# Side-chain swaps in a minibinder against a YfiR family protein

The target is a YfiR family protein from an unclassified Rheinheimera, possibly a single domain of it. Its binding site combines helices, strands and loops, with both hydrophobic and positively charged side chains.

Target sequence: MTRRSEIKVKPQLRAPKTRTLFVLLAGFCLALTGKTAAESALDQQKFIGVQAAYIFNLARFVQWPALGSSTFQICLLGELQQKLTTQLQQGTKDKTIQSLPVQILAIDPALLSQAEAEQQLQQCRVLYLMVDPAETGWALLAQLKQPQILRIAAPQVTSQHFSQVDLVFEQGRILLYLNSDSLQQSGLQVNPALLSIARQRTKS

Starting minibinder, 76 residues: MVSEDEIAKILYNEIKGGDSEFSDKIIVLILEFYFDEDEDLYVYKGYVYYDGKFYKFELEIDEDGEVYSVEVEEVN

Predicted starting complex, target first:
């Protein structure tokens, strides 16, 4: 049985093309004076909420067989992103993953020594990669003693051999891709339905 | 911008018919997101998991945060 509800108002009561044309004309004017910065900020703001939703809900499709802490740690690796960190904290403050309250840890290699970062990374259950680990000079992912870390790559991360899930920016869209082989090798228990519904990506 | 909780509530109401008390056991997996510049709509596509079932969804929300359309289809 298919449940479908459409709440579409016929266009004659709305003029979305008019608003689109006005926005495009304003964007064109800004292109002559500084459109790239304004458009980049708007895109980043829209993307922040979607990133937070991907990270939290994707983790709810995965089971960690053993959790040895009082919190479920979601870690953000890279330059500190205050808006994303705040969005995740607000979105998870009253929620649990595997009956544990969620804790958001920001791991910024510019603010921490390598030893401090490595210590924090060993606590992580989810690791959101906002920078290519090879660019930071850290071999830390190869040395992690906690192998059951769900690794998710942000769109700006180009080295994909560290991640099991990729957010990819393609043609104005943000898409979610899985590397199911990497997920199977991790020892994490992934809901089989996630493997069947998500896009697959061959590592390049 | 519509929050993750608002999206979950919209999709839950569509699945349950609008009269049921909201359950936070719903899981929304967004697989695709973009802004449609021709329609001025935020478009969300993905799956909802609730009560042992998956539902494929598409949700369109205007810039004011109002739902333009919602489609939910149970996946067998």
């Amino acid at each position: 049985m298919t449940r479908r509800s459409e709440i579409k108002v016929k266009p004659q009561l709305r003029a979305p093309k008019t608003r689109t044309l006005f926005v495009l004309l304003a964007g064109f004017c800004l292109a002559l004076t500084g459109k790239t910065a304004a458009e980049s900020a708007l895109d980043q703001q829209k993307f922040i909420g979607v990133q937070a939703a991907y990270i939290f809900n994707l983790a709810r499709f995965v089971q960690w067989p053993a959790l040895g802490s009082s919190t479920f740690q979601i870690c953000l690796l890279g330059e500190l992103q205050q808006k994303l960190t705040t969005q995740l904290q607000q979105g998870t403050k009253d929620k649990t993953i595997q009956s544990l309250p969620v804790q958001i840890l920001a791991i910024d290699p510019a603010l921490l020594s390598q030893a401090e970062a490595e210590q924090q990374l060993q606590q992580c259950r989810v690791l959101y990669l906002m920078v290519d680990p090879a660019e930071t000079g850290w071999a830390l992912l190869a040395q992690l003693k906690q192998p059951q870390i769900l690794r998710i790559a942000a769109p700006q991360v180009t080295s994909q051999h560290f991640s099991q899930v990729d957010l990819v920016f393609e043609q104005g869209r943000i898409l979610l891709y899985l590397n199911s082989d990497s997920l199977q090798q991790s020892g994490l228990q992934v809901n089989p339905a996630l493997l069947s519904i998500a896009r697959q990506r061959t590592k390049s | 911008m519509v929050s993750e909780d608002e999206i979950a509530k919209i999709l839950y109401n569509e699945i349950k018919g609008g009269d049921s008390e909201f359950s936070d056991k719903i899981i929304v997996l967004i697989l695709e997101f973009y802004f449609d510049e021709d329609e001025d709509l935020y478009v969300y596509k993905g799956y909802v998991y609730y009560d042992g079932k998956f539902y494929k969804f598409e949700l369109e929300i205007d810039e004011d945060g109002e739902v333009y359309s919602v489609e939910v289809e149970e996946v067998n």

The binder's first strand lies across the site, pairing its backbone with target Ile174 and Leu176. Each candidate alters the best design so far, called the working design. All structures and binding effects here are computed predictions, plausible but unmeasured.

## Val28 to Asn

What happens when Val28, in the binder's first strand, becomes Asn? The swap is predicted to be severely damaging. Val28 makes a backbone hydrogen bond to target Asn57, whereas the candidate has no reliable placement. Asn has the same backbone groups, so its weaker preference for strands may be the cause.

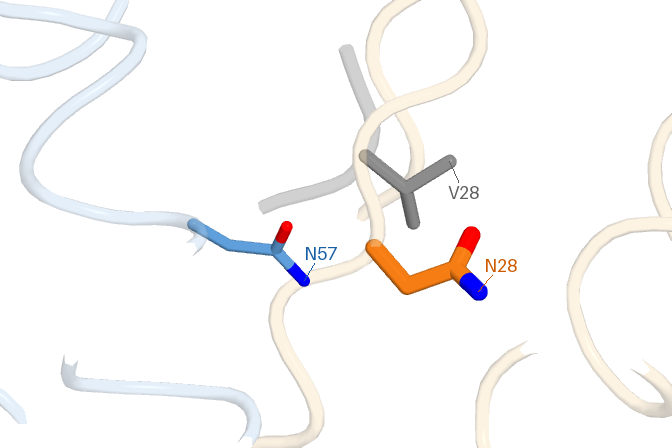
Val28 to Asn beside target Asn57, with the old side chain gray, the new one orange and the target blue. Here and below, any dashes link polar atoms that lie close in one sampled model; the text goes by what most predictions agree on, which may be fewer bonds.

## Leu29 to Tyr

How does Tyr fare in place of the next binder residue, Leu29? It is predicted to be very damaging. Leu29 rests against target Leu58, Phe61 and Leu194, and with Tyr no convincing complex forms. This hydrophobic patch probably has trouble accommodating a larger ring with a polar tip.

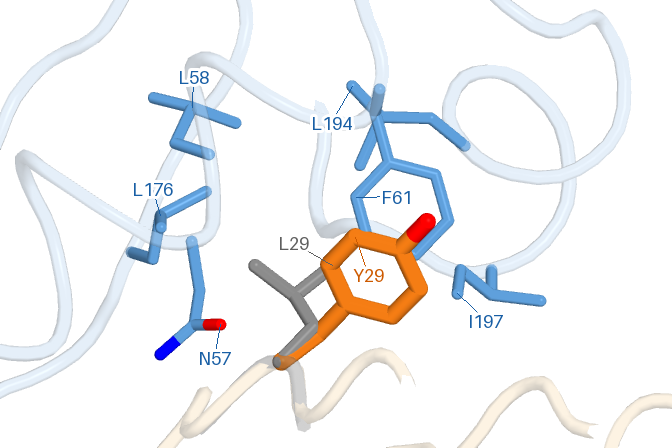
Leu29 to Tyr, overlaid on the earlier pose, near target Leu58, Phe61 and Leu194.

## Tyr34 to Ser

What follows from shrinking the binder's first-strand Tyr34 to Ser? The predicted effect is damaging. Tyr34 lies against target Arg173, while Ser only grazes Gly172. Binder Lys45 also ceases to sit near the like-charged Arg173, but that relief apparently cannot repay the lost ring contact.

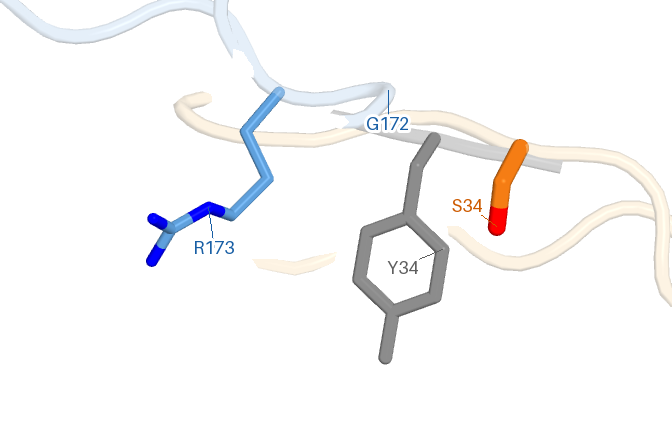
Tyr34 to Ser beside target Gly172 and Arg173.

## Tyr68 to Trp

Does it matter if Tyr68, in the binder's fourth strand, becomes Trp? The swap is predicted to be tolerated, with no clear gain, and is not kept. Contact moves from target Lys8 to Lys10 and Pro11. Binder Glu73 gains a salt bridge to target Arg4 as Glu71 stops packing there, so the exchanges may roughly cancel.

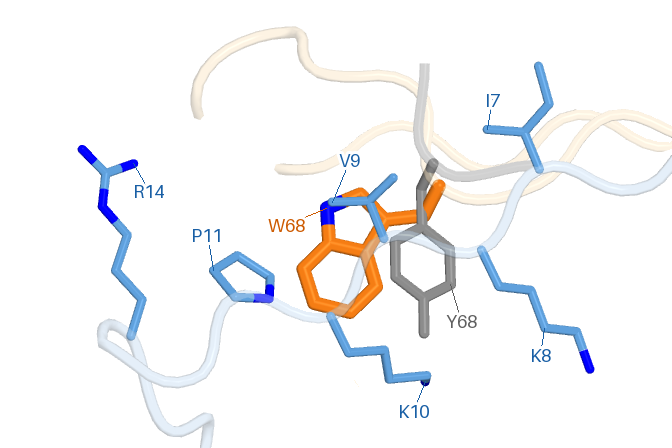
Tyr68 to Trp near target Lys8, Lys10 and Pro11.

## Val28 to Thr

What does Thr do in place of binder Val28? It is predicted to be tolerated, essentially neutral, and Val stays. The backbone bond to target Asn57 survives, and binder Tyr42 picks up contact with target Asp43. Thr is polar like Asn but branches next to the backbone like Val, suggesting that a strand-friendly shape matters here.

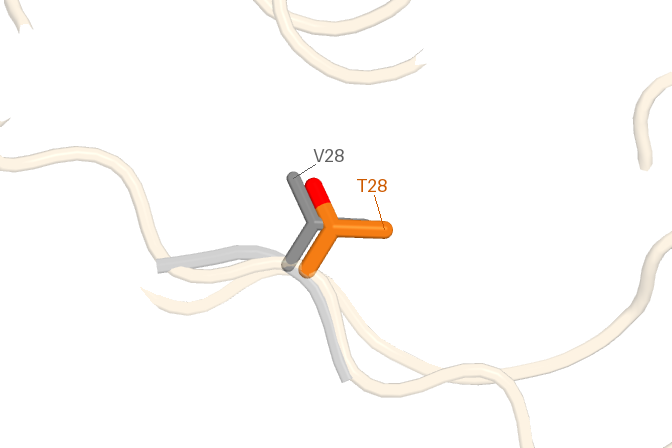
Val28 to Thr, with no target residue near enough to show.

## Glu32 to His

How does the complex respond when the binder's first-strand Glu32 becomes His? This candidate's swap is predicted to be severely damaging. Glu32 forms salt bridges with target Arg173 and Arg199 and touches Leu175. With His, the binder cannot be placed reliably, plausibly because a mostly neutral ring cannot balance two positive charges.

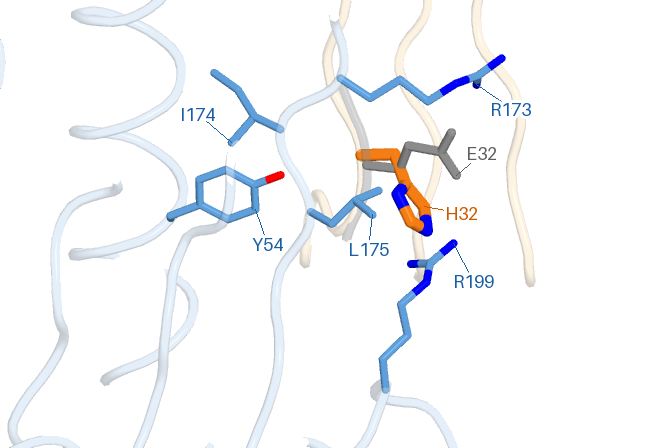
Glu32 to His, overlaid on the earlier pose, near target Arg173, Leu175 and Arg199.

## Ile27 to Arg and Tyr49 to Glu

What if the binder's first-strand Ile27 becomes Arg while its second-strand Tyr49 becomes Glu? The pair is predicted to be advantageous, and both enter the working design. Arg27 preserves the packing against target Arg60 and Phe61 and adds a hydrogen bond to the Arg60 backbone, a good use for a long chain with a polar end. Glu49 touches Phe61 as Tyr did.

The binder shifts, bringing its Leu31 against target Leu194 and its Tyr47 against Phe61, while its Phe54 loses contacts. Neither swap can be credited separately.

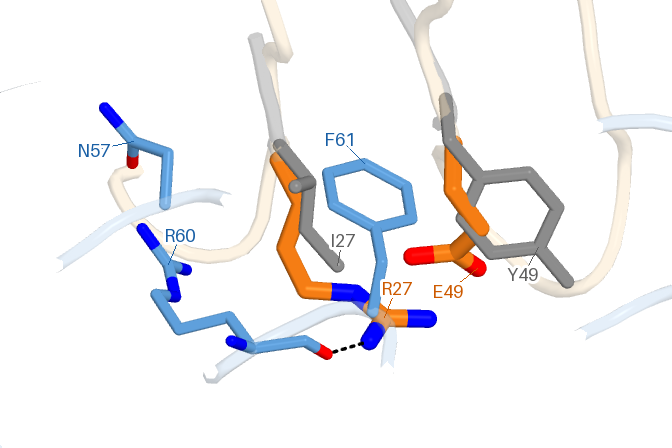
Ile27 to Arg and Tyr49 to Glu near target Asn57, Arg60 and Phe61.

## Ile26 to Gln

What comes of replacing Ile26, in a binder loop, with Gln? The prediction is a strongly damaging effect. Ile26 only brushes target Arg60 in the working design, and Gln gains a backbone hydrogen bond to it. However, the binder moves, and its Leu31 and Tyr47 lose contact with target Leu194, which may outweigh the local gain.

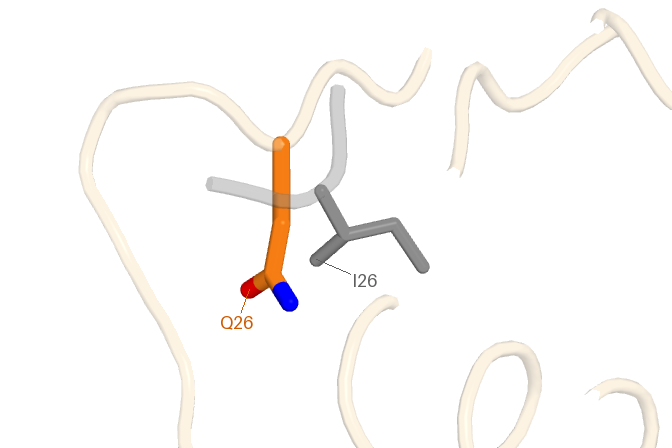
Ile26 to Gln, with the old binder overlaid on the new pose.

## Leu31 to Ile

How does the binder fare with Ile replacing its first-strand Leu31? The swap is predicted to be damaging. Leu31 nestles against target Leu176, Leu194, Ile197 and Ala198. Ile retains the backbone pairing with Leu176 and adds a backbone bond to target Tyr54, but loses that packing. In the shifted pose, binder Tyr47 also leaves target Phe61 and Leu194. The two side chains are equal in size, so shape is the likely issue.

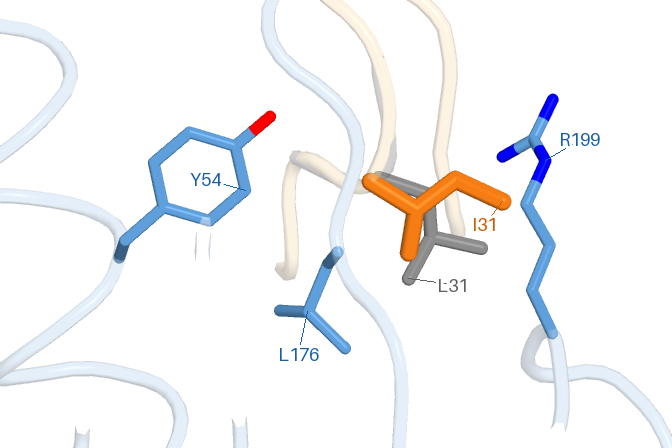
Leu31 to Ile, with the old binder overlaid on the new pose, near target Tyr54, Leu176 and Arg199.

## Leu29 to Phe and Leu31 to Phe

What happens when binder Leu29 and Leu31 both become Phe? Together they are predicted to be highly damaging. The leucines cover a hydrophobic surface including target Leu58, Phe61, Leu176 and Leu194, and the candidate finds no dependable pose. The rigid rings may crowd this surface, though either or both could be responsible.

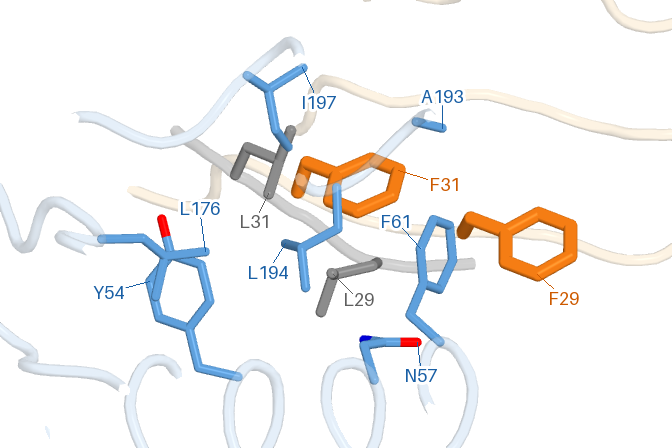
Leu29 to Phe and Leu31 to Phe near target Phe61, Leu176, Leu194 and Ile197.

## Glu32 to Met and Tyr47 to Val

What is the effect of swapping binder Glu32 to Met along with second-strand Tyr47 to Val? The combination is predicted to be severely damaging, leaving no trustworthy complex. Met cannot form the salt bridges to target Arg173 and Arg199. Val lacks the reach of Tyr47, which touches target Phe61, Ala193, Leu194 and Ile197 and hydrogen-bonds to Asn191 and the Leu194 backbone. Each swap's share is unknown.

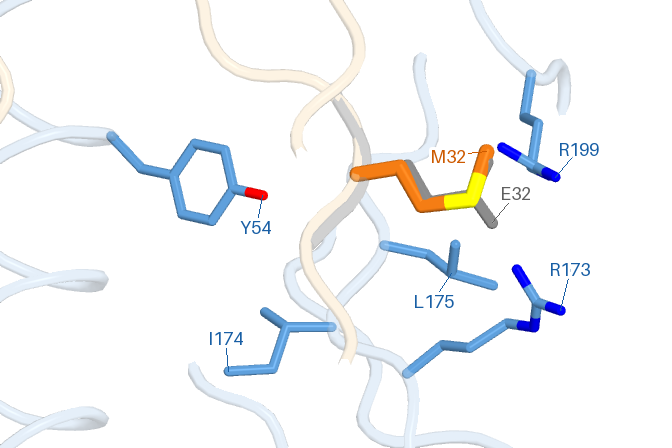
Glu32 to Met, overlaid on the earlier pose, near target Arg173 and Arg199.

## Arg27 to Glu

How does a charge reversal, binder Arg27 to Glu, turn out? It is predicted to be very damaging. Arg27 lies along target Arg60 and Phe61 and bonds to the Arg60 backbone, but with Glu the binder's placement becomes uncertain. Since uncharged Ile also supports a complex, the trouble probably goes beyond losing that bond: Glu may pack poorly and put negative charge near a backbone oxygen.

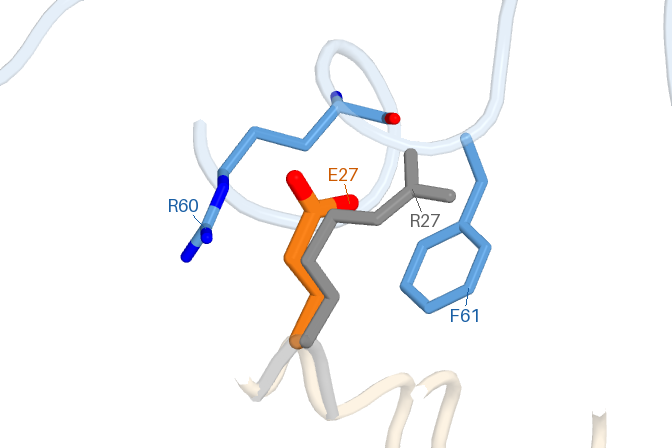
Arg27 to Glu, overlaid on the earlier pose, beside target Arg60 and Phe61.

## Ile26 to Val

Does trimming the binder's loop residue Ile26 to Val make a difference? The swap is predicted to be damaging, though less so than Gln. Ile and Val both make only glancing contact with target Arg60, so local contacts do not explain it. The pose changes, and binder Phe33 stops packing against target Ile174. Ile26 may help position the neighboring strand.

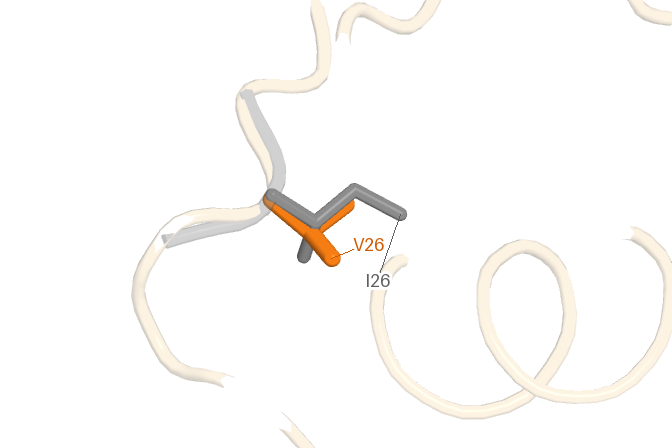
Ile26 to Val, with the old binder overlaid on the new pose.

## Tyr47 to Lys

What if Tyr47, in the binder's second strand, becomes Lys? A strongly damaging result is predicted. Lys retains only the contact with target Ile197, giving up both hydrogen bonds and the packing against Phe61, Ala193 and Leu194. As the binder shifts, its Leu31 also leaves Leu194. A flexible, charged chain seems a poor cover for this largely hydrophobic patch.

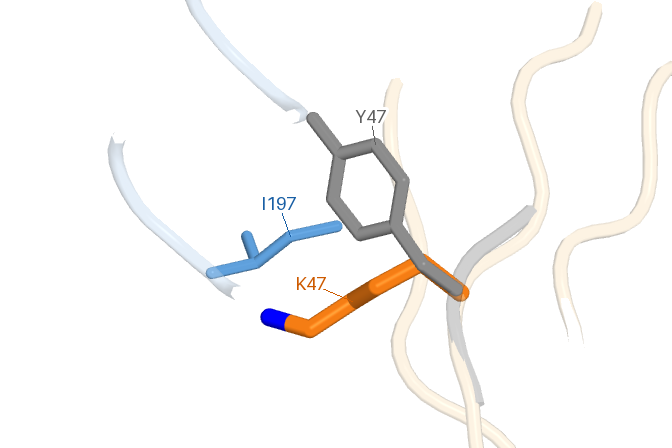
Tyr47 to Lys, with the old binder overlaid on the new pose, beside target Ile197.

## Leu31 to Val

How does Val fare in place of binder Leu31? It is predicted to be advantageous and joins the working design. Val keeps the backbone pairing and packing with target Leu176 but loses Leu194, Ile197 and Ala198. The binder resettles: the backbones of its Glu32 and Phe33 bond to target Tyr54, and its Glu49 bonds to target Asn191, although its Tyr47 loses some contacts.

Ile branches in the same way yet is predicted to be damaging, so branching alone is no explanation. Val's smaller size may let the strand seat more favorably.

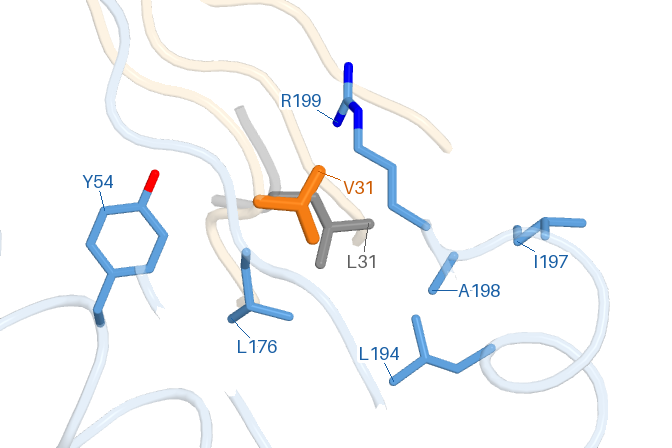
Leu31 to Val near target Tyr54, Leu176, Leu194 and Ile197.

## Glu4 to Ile

What follows when Glu4, in the binder's opening loop, becomes Ile? The swap is predicted to be advantageous and is carried forward. Glu4 touches target Ala53 and Phe56, while Ile reaches Ala52, Phe56, Gly91 and Lys95. A hydrophobic side chain probably suits this mostly nonpolar surface better than a carboxylate. The accompanying shift brings binder Ile30 against Ala53, while binder Asp24 and Glu49 lose contacts with target Arg60 and Phe61, respectively.

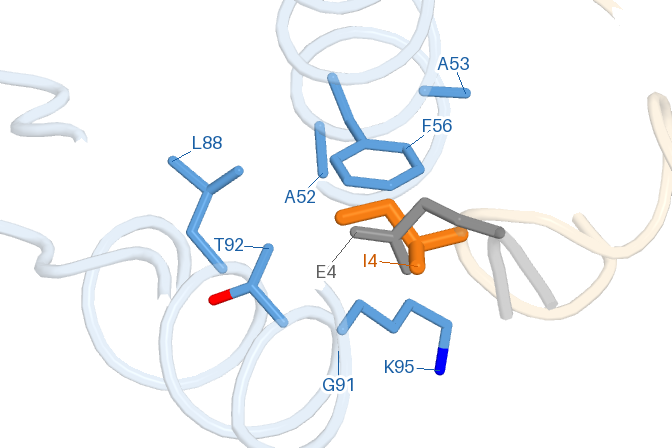
Glu4 to Ile near target Ala52, Phe56, Gly91 and Lys95.

## Ile30 to Val

What does shortening the binder's first-strand Ile30 to Val do? It is predicted to be severely damaging, so Ile stays. Ile30 sits against target Ala53 and Tyr54, whereas Val merely skims Tyr54, Asn57 and Leu176. The binder moves, and its Ile4 loses target Ala52, Phe56 and Gly91. One methyl group thus appears to support packing at two places.

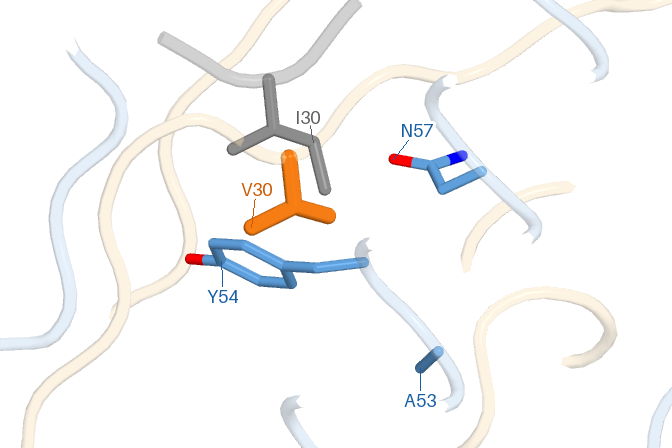
Ile30 to Val near target Ala53, Tyr54 and Asn57.

## The resulting design and what the predictions favor

The best design combines Glu4 to Ile, Ile27 to Arg, Leu31 to Val and Tyr49 to Glu. It is predicted to be far better than the start, and its interface is modelled with confidence.

Final sequence: MVSIDEIAKILYNEIKGGDSEFSDKIRVLIVEFYFDEDEDLYVYKGYVEYDGKFYKFELEIDEDGEVYSVEVEEVN

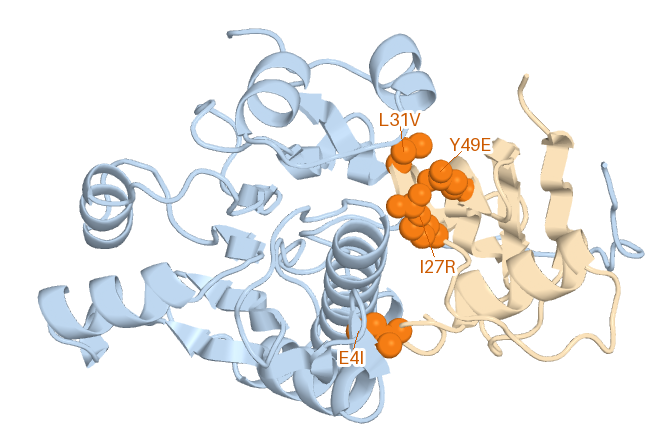
The final complex, with the target pale blue, the binder pale orange and the changed side chains as orange spheres.

The predictions favor a binder strand that pairs with target Ile174 and Leu176 and offers its backbone to Tyr54. Along that strand, they favor Leu29 on the hydrophobic patch around target Phe61, Ile30 against target Ala53 and Tyr54, and a compact Val31. Acidic Glu32 suits target Arg173 and Arg199, with aromatic Tyr34 against Arg173. Position 28 accepts either strand-friendly Val or Thr.

Elsewhere in the binder, they favor hydrophobic Ile4 near target Phe56, Ile26 in the loop, aromatic Tyr47 over target Leu194 and Ile197, and Arg27 with Glu49 as a pair.

They disfavor aromatic bulk at binder position 29, alone or together with 31, as well as Asn at 28, Ile at 31, Glu at 27, Lys at 47 and loss of the acid at 32. Even conservative swaps need individual attention, since the predictions favor shortening to Val at 31 but disfavor it at 26 and 30.